The starting design was a 92-residue minibinder that laid its β-strands and a long loop near its C-terminus against the strands of the target, a DUF3757 domain-containing protein from Gammaproteobacteria. All structures and binding outcomes described here were computed, and none was measured.

Target sequence: MNSLHTTSLLAAVLTVSPCIVAANAHAMSCPVPQSVKYVNGVYIAPETFAGWEGNWVSQPHKKHSIKEFSTALYLSVEKSQQGGTLTNCSYSLGGDNGIIDLEYRKAGDENRLKTLIVSIEGQHNWSKEHGAVGIQGYECTKSASECQFIPLRLNKD

Starting binder sequence: MKTVKIELLTSSPDESAISSVTATQLSDNVFEVPRGDIIIPDEEDFKRKNRAIALARIIDGDEVREAPVVLRLNGDVVTVRVVPGLPVPPIN

Modelled complex:
């Protein structure tokens, strides 16, 4: 029982920023709203999940305060939780200023035409949502950190 | 400023469009339409969620592209964003 690695427990007991959290550390999630910043006309949040480092980036938008995380959206042509597009992580801007969508961009591969393919199978908190003809949607409306998914690959459009 | 025609489609790409509008192209996959110019299939649900998902035909002169889109209300415009890498479902 060496408490040297538990010094992070001593210093981080209430910060809830553990480097390693049990067997569930392999799921990715939407960025917490506090990590979203407005830079050069877009909202951007860092992604630090190992092997998937990069950013979540919005389209150009007027600056407003981020109020809270809204939803994550998953769309699947196969109508399956085993593989689909993590379309966006979305945040409300407060008042009647609407919602901003952030899209994932992998570091070193910032081509906006590539999409993040994920699995939500076995991830609770996702509910079926009407998509479009031939496309099943799922939506997660919990907190950003509770909207979890397993990254699989980037698709070129 | 470039414009294209966007047709929102019903349950099948071979049916008549339920909305046909002129859109301003912001980028390869993102367009804007005045809110008053576009009819969205489920208006009540769109207002409640500020989101609609549709199949769209995007017409740029002789070039036609069919793609799933996500619609979002931003003030007095609707943003139409193509979901890249998500193929158009096969017809029957």
């Amino acid at each position: 029982m060496n408490s040297l690695h538990t010094t992070s427990l001593l210093a981080a007991v209430l910060t809830v920023s553990p480097c390693i959290v049990a067997a569930n550390a392999h799921a990715m999630s939407c960025p917490v709203p506090q990590s979203v910043k407005y830079v050069n006309g877009v909202y951007i949040a860092p992604e630090t999940f190992a092997g998937w480092e990069g950013n979540w980036v919005s389209q150009p938008h007027k600056k407003h305060s981020i109020k809270e995380f809204s939803t994550a959206l998953y769309l699947s042509v196969e109508k399956s939780q085993q593989g689909g597009t993590l379309t966006n992580c979305s945040y409300s801007l407060g008042g009647d200023n609407g919602i901003i969508d952030l899209e994932y961009r992998k570091a070193g591969d910032e081509n906006r035409l590539k999409t993040l393919i994920v699995s939500i199978e076995g991830q609770h908190n996702w509910s079926k949502e009407h998509g479009a003809v031939g496309i099943q949607g799922y939506e997660c409306t919990k907190s950003a950190s509770e909207c979890q998914f397993i990254p699989l690959r980037l698709n070129k459009d | 400023m470039k414009t294209v025609k966007i047709e929102l489609l019903t349950s099948s790409p071979d049916e008549s469009a339920i909305s046909s509008v002129t859109a301003t192209q912001l980028s390869d996959n993102v367009f804007e339409v005045p809110r008053g110019d576009i009819i969205i299939p489920d208006e009540e649900d769109f207002k409640r969620k500020n989101r609609a998902i549709a199949l769209a035909r995007i017409i740029d002169g002789d070039e036609v592209r069919e793609a799933p889109v996500v619609l979002r209300l931003n003030g007095d415009v609707v943003t139409v964003r193509v979901v890249p890498g998500l193929p158009v479902p096969p017809i029957n």

The binder met two acidic patches with basic side chains. Its K49 and R51 formed salt bridges with target E129, and R51 also reached target E139. Its R72 and R81 paired with target D101, and R81 also with target E103. Nonpolar contacts came from binder I53, V83 and L86 around target L75, and from binder P68 and P89 against target I135. Each variant was made from the best design so far, called the template, and compared with it.

## Variant 1: S11K/A54I/R72E

One would expect S11K/A54I/R72E to bind far more weakly than the starting design. Binder R72 had paired with target D101, hydrogen-bonded to S90 and rested against I99. Glutamate gave up all of this and put a negative charge beside D101. That reversal was the likeliest cause, since binder K11 gained contact with target V133 and position 54 stayed marginal.

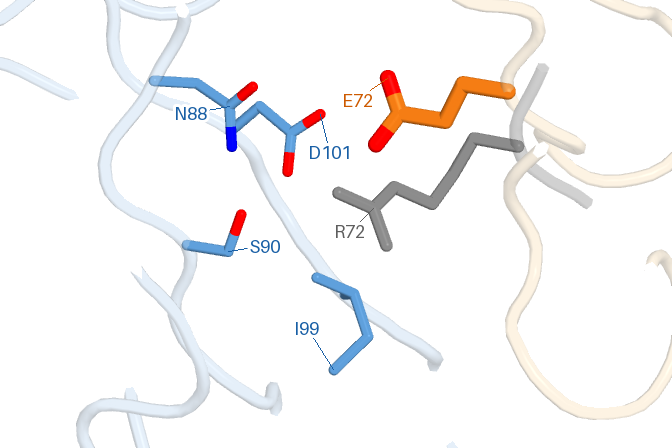
R72E, with the old side chain in gray, the new one in orange, and target N88, S90, I99 and D101 in blue. Only one of the repeated predictions is pictured each time, with dashes for its possible hydrogen bonds; the discussion ignores those that don't recur across predictions.

## Variant 2: A54V/R81S/V83E

After A54V/R81S/V83E, predicted binding was much worse than the template's. Serine lost the salt bridges from binder R81 to target D101 and E103, along with the hydrogen bond to N88. Binder E83 kept valine's contact with target T87 but left L75 and T85, and its charge lay near target E103. Either swap could have hurt at this acidic patch.

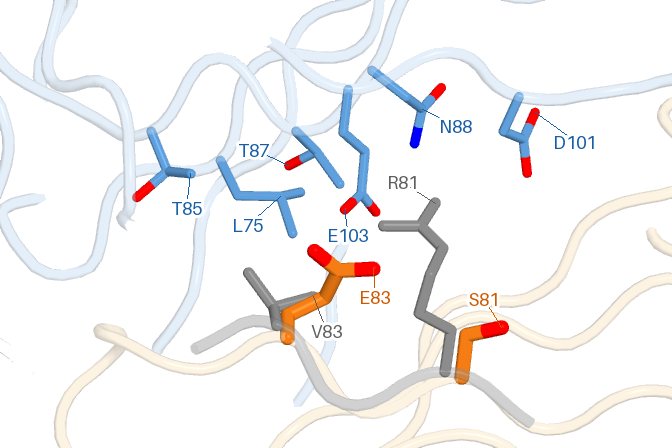
V83E and R81S with target L75, T85, T87, N88, D101 and E103.

## Variant 3: R51A/R72P

For R51A/R72P, the computed verdict was a severely impaired binder. Alanine could not reach target L73, E129 or E139, proline only grazed target D101, and the binder shifted its position. Both acidic patches had lost an arginine, and proline, which lacks a backbone NH, may also have disturbed its strand.

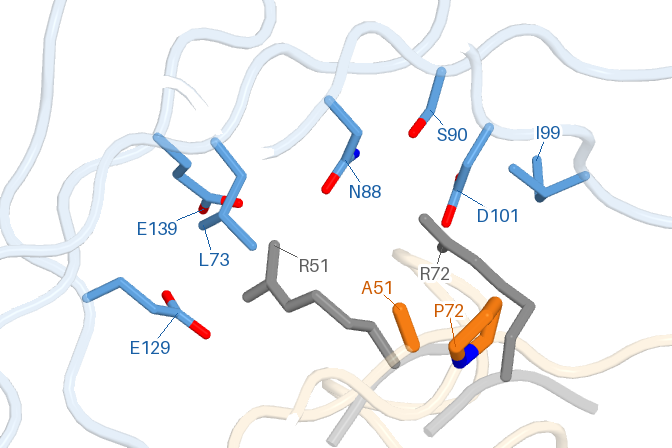
R72P and R51A with target L73, S90, I99, D101, E129 and E139.

## Variant 4: P68I/V70L

P68I/V70L was predicted to make the binder more potent than the template. Binder I68 lay against target I135 as proline had, while L70 only brushed the target. Elsewhere, binder S11 gained a hydrogen bond to target H130, and binder L86 left target I135. Isoleucine generally suits a strand better than proline does, which may explain the gain, though the swaps were not tested apart. Both were carried into the new template.

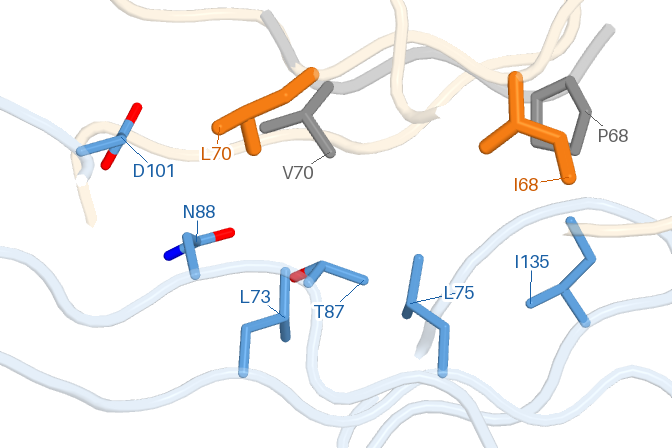
V70L and P68I with target L73, T87, N88, D101 and I135.

## Variant 5: R51P/R72E

Set against the new template, R51P/R72E was modelled as a far weaker binder. Proline removed the salt bridges from binder position 51 to target E129 and E139, and binder E72 again faced the like charge of target D101. Binder K49 and R81 lost salt bridges too, suggesting that charge pairing had suffered across the interface.

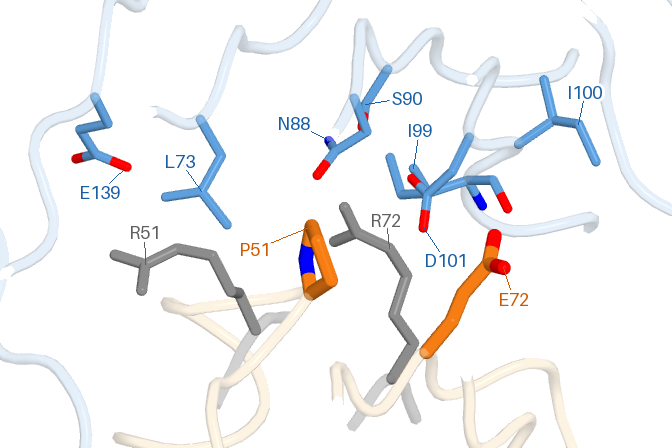
R51P and R72E with target L73, N88, S90, I99, D101 and E139.

## Variant 6: L70G/G85S

The L70G/G85S variant was expected to hold the target much less tightly than the template did. Binder S85 added hydrogen bonds to target T115 and the backbone of K156 and D157, but binder G70 lost touch with the target and binder S11 let go of target H130. Glycine may have loosened the strand, or serine may have strained a loop that needed glycine's flexibility.

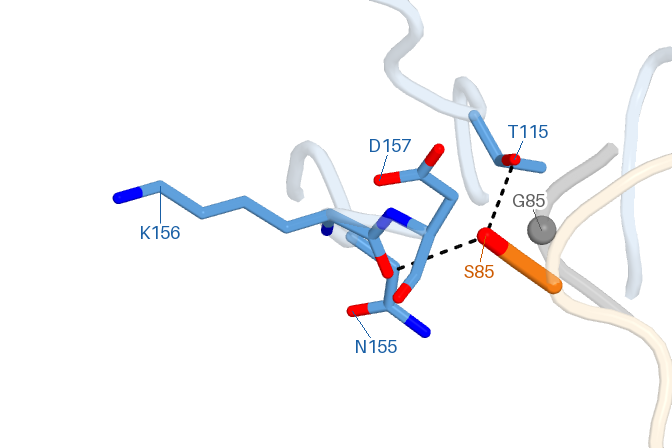
G85S with target T115, N155, K156 and D157.

## Variant 7: A52R/L55E/P87K

With A52R/L55E/P87K, computed binding fell below the template's. Binder L55 had skimmed the nonpolar target residues A132, V133 and I135, whereas glutamate made no lasting contact. Binder K87 had less contact with target V77 than proline had, and binder R52 found no partner. Charged side chains probably suited these nonpolar spots poorly.

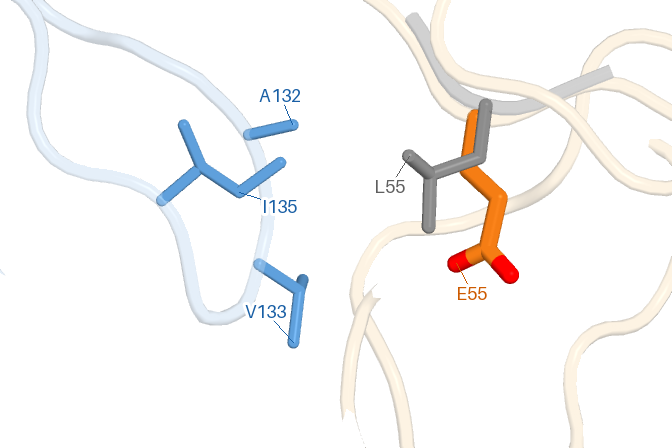
L55E with target A132, V133 and I135.

## Variant 8: L55F/L86I

The prediction for L55F/L86I was an impaired binder. Locally little looked amiss: binder F55 settled against target A132, and binder I86 kept leucine's contacts with target L75 and T85. However, binder P89 came away from target G134 and I135, and the hydrogen bond to target H130 disappeared. The cost may have lain in these indirect changes.

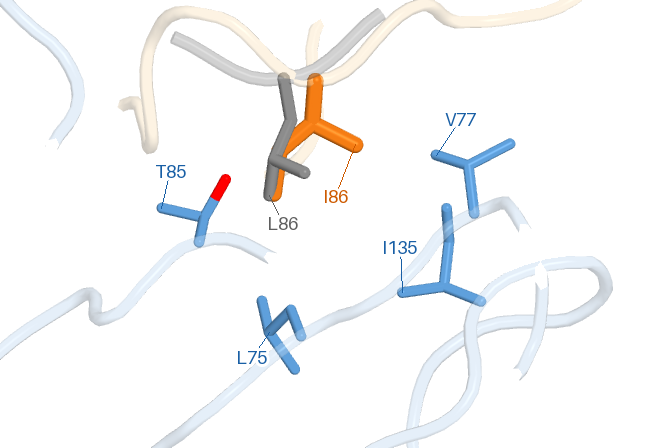
L86I with target L75, V77, T85 and I135.

## Variant 9: I53Y/P89W

I53Y/P89W left the binder less potent than the template in the prediction. Binder Y53 stayed on target L75 and added a hydrogen bond to E129 but left G131, while binder W89 traded target I135 for V77. The hydrogen bond to target H130 was also lost. The larger rings may have fitted less well than the compact side chains they replaced.

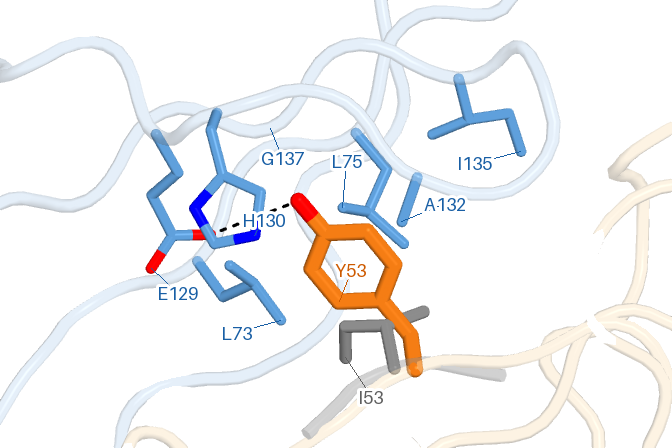
I53Y with target L73, L75, E129, H130 and A132.

## Variant 10: R51F/V82A

R51F/V82A was computed to be a much weaker binder than the template. Binder F51 still lay against target E129 and E139 but had no charge with which to form salt bridges. Binder position 82 made no stable contact before or after. Losing arginine's charge was the simplest explanation, although alanine could have affected the binder's own fold.

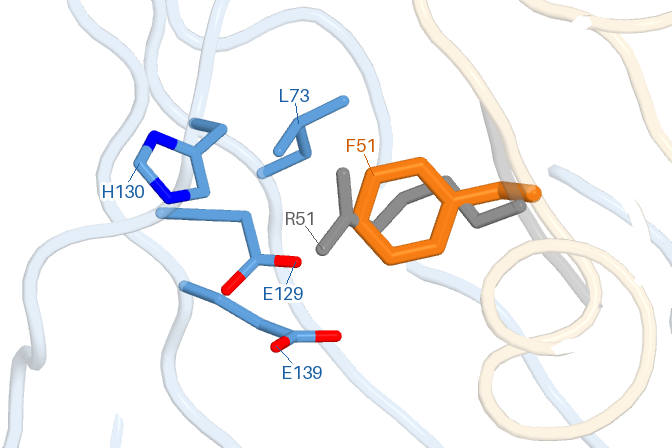
R51F with target L73, E129, H130 and E139.

## Variant 11: S19T/L70V

One would expect S19T/L70V to bind more tightly than the template. The contacts did not explain why: binder position 19 stayed off the target, and the restored V70 touched it only lightly, as leucine had. Threonine and valine are both β-branched and favor strands, so they may have steadied the binder. This variant became the template, retaining P68I.

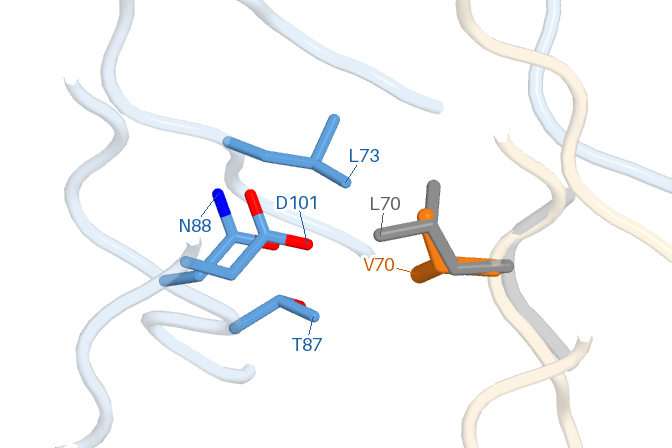
L70V with target L73, T87, N88 and D101.

## Variant 12: E66Y/N74E

After E66Y/N74E, modelled binding was worse than that of the updated template. Binder E74 gained a hydrogen bond to target H61, while binder position 66 remained out of contact. Meanwhile, binder S11 and P13 parted from target H130, and binder L9 from target V133. These losses may have outweighed the gains.

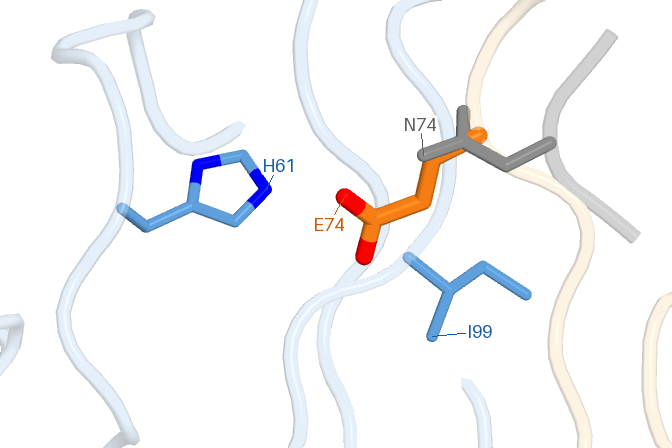
N74E with target H61 and I99.

## Variant 13: S12N/R72N/P84L

For S12N/R72N/P84L, the predicted verdict was impaired binding. Binder N72 replaced the salt bridge to target D101 with a hydrogen bond, binder L84 lost a backbone hydrogen bond to target T115, and the binder moved on the target. The drop was smaller than in the variants carrying R72E or R72P, perhaps because asparagine kept a polar link, though the accompanying swaps differed.

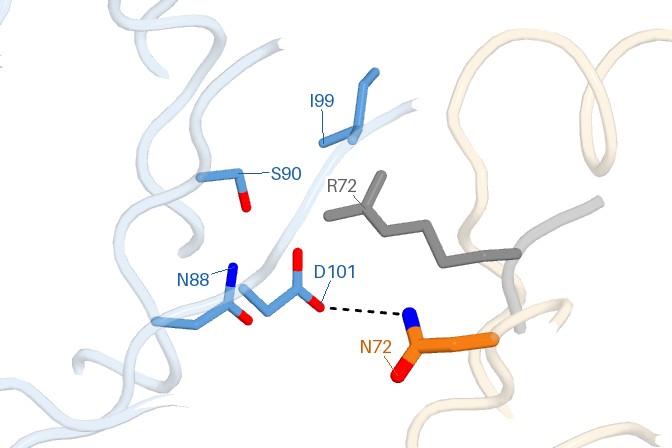
R72N with target N88, S90, I99 and D101.

## Variant 14: L9Y/L55Q/R81H

L9Y/L55Q/R81H was predicted to render the binder far less potent than the template. Histidine, shorter than arginine and mostly neutral, lost the salt bridges to target D101 and E103 and the hydrogen bond to N88. Binder Y9 also left target V133, while binder Q55 remained peripheral. The resemblance to variant 2 pointed to R81, although neither variant changed it alone.

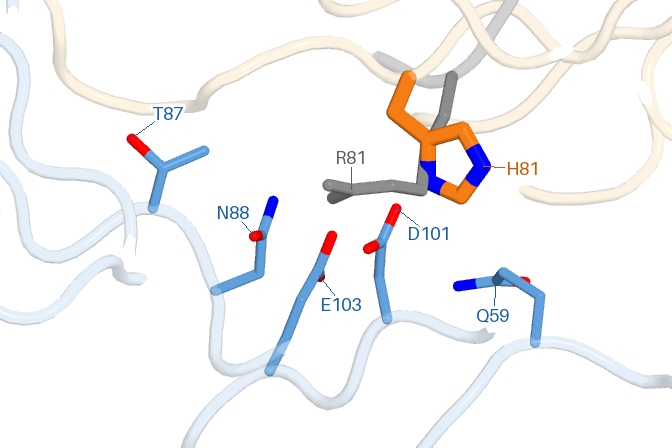
R81H with target Q59, T87, N88, D101 and E103.

## Variant 15: L9K/D28E/N50K

Set against the template, L9K/D28E/N50K was modelled as a stronger binder. Binder E28 reached target L113, and binder K50 lay along target I99. Elsewhere, binder N29 gained a hydrogen bond to the backbone of target R112, and binder V83 settled onto target L75 and T85. Long charged side chains can offer their methylene groups to nonpolar neighbors, and the added contacts apparently outweighed a looser hold on target V133 and the loss of the salt bridge from binder R81 to target D101. All three swaps entered the template.

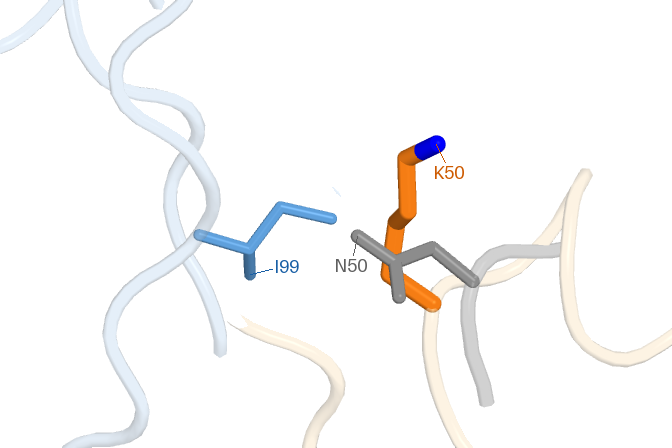
N50K with target I99.

## Variant 16: S11K/P89E

The S11K/P89E variant was expected to bind far more weakly than the template. Binder K11 lost serine's hydrogen bonds to target H130, and binder E89 abandoned proline's place against target G134 and I135. Both swaps loosened the hold on the same stretch of the target, so either could have been responsible.

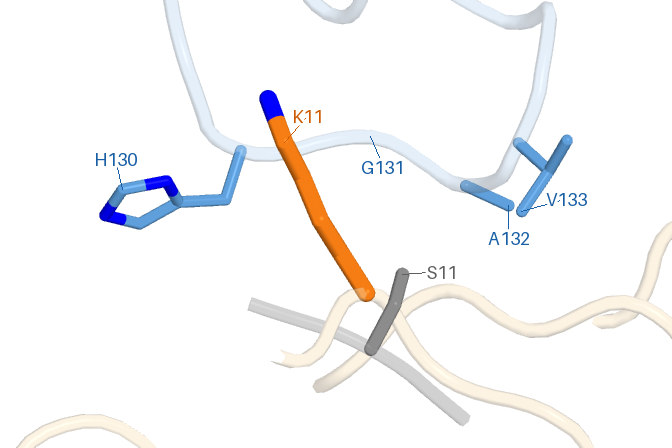
S11K with target H130, G131, A132 and V133.

## The final design and what the target wants

The best design was variant 15, which carried L9K/S19T/D28E/N50K/P68I relative to the start and was predicted to bind far better than the starting design.

Final binder sequence: MKTVKIELKTSSPDESAITSVTATQLSENVFEVPRGDIIIPDEEDFKRKKRAIALARIIDGDEVREAIVVLRLNGDVVTVRVVPGLPVPPIN

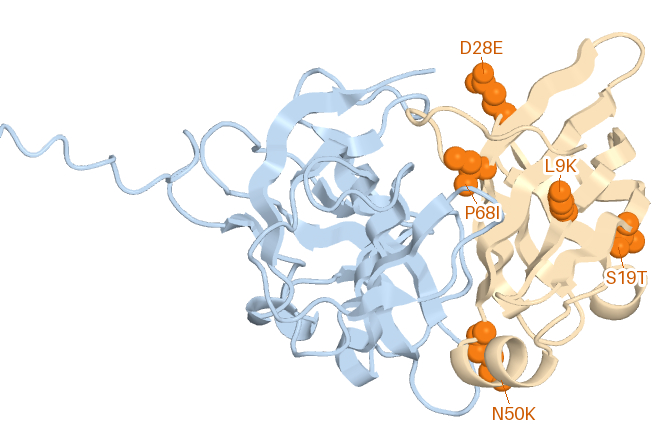
The whole final complex, with the target in pale blue, the binder in pale orange, and side chains that differ from the start as orange spheres.

Because swaps always came in groups, the preferences at single positions were inferred. Most consistently, the predictions favored long, positive side chains at the acidic patches: binder R51, supported by K49, at target E129 and E139, binder R72 at target D101, and binder R81 at target E103. Every variant that replaced one of these arginines fared worse.

The predictions also favored compact nonpolar side chains, with binder I53, V83 and L86 around target L75, binder L55 at target A132, and binder I68 and P89 at target I135. Around the edges, they favored binder S11 hydrogen-bonding to target H130, glycine at binder position 85, and the longer binder E28 and K50 reaching target L113 and I99.

The changes to avoid, by the same predictions, were acidic side chains beside target D101 or E103, charges in place of binder L55 or P89, aromatic rings at the compact nonpolar positions, and proline or glycine in the interface strands. A new hydrogen bond did not ensure better predicted binding when established contacts were lost along the way.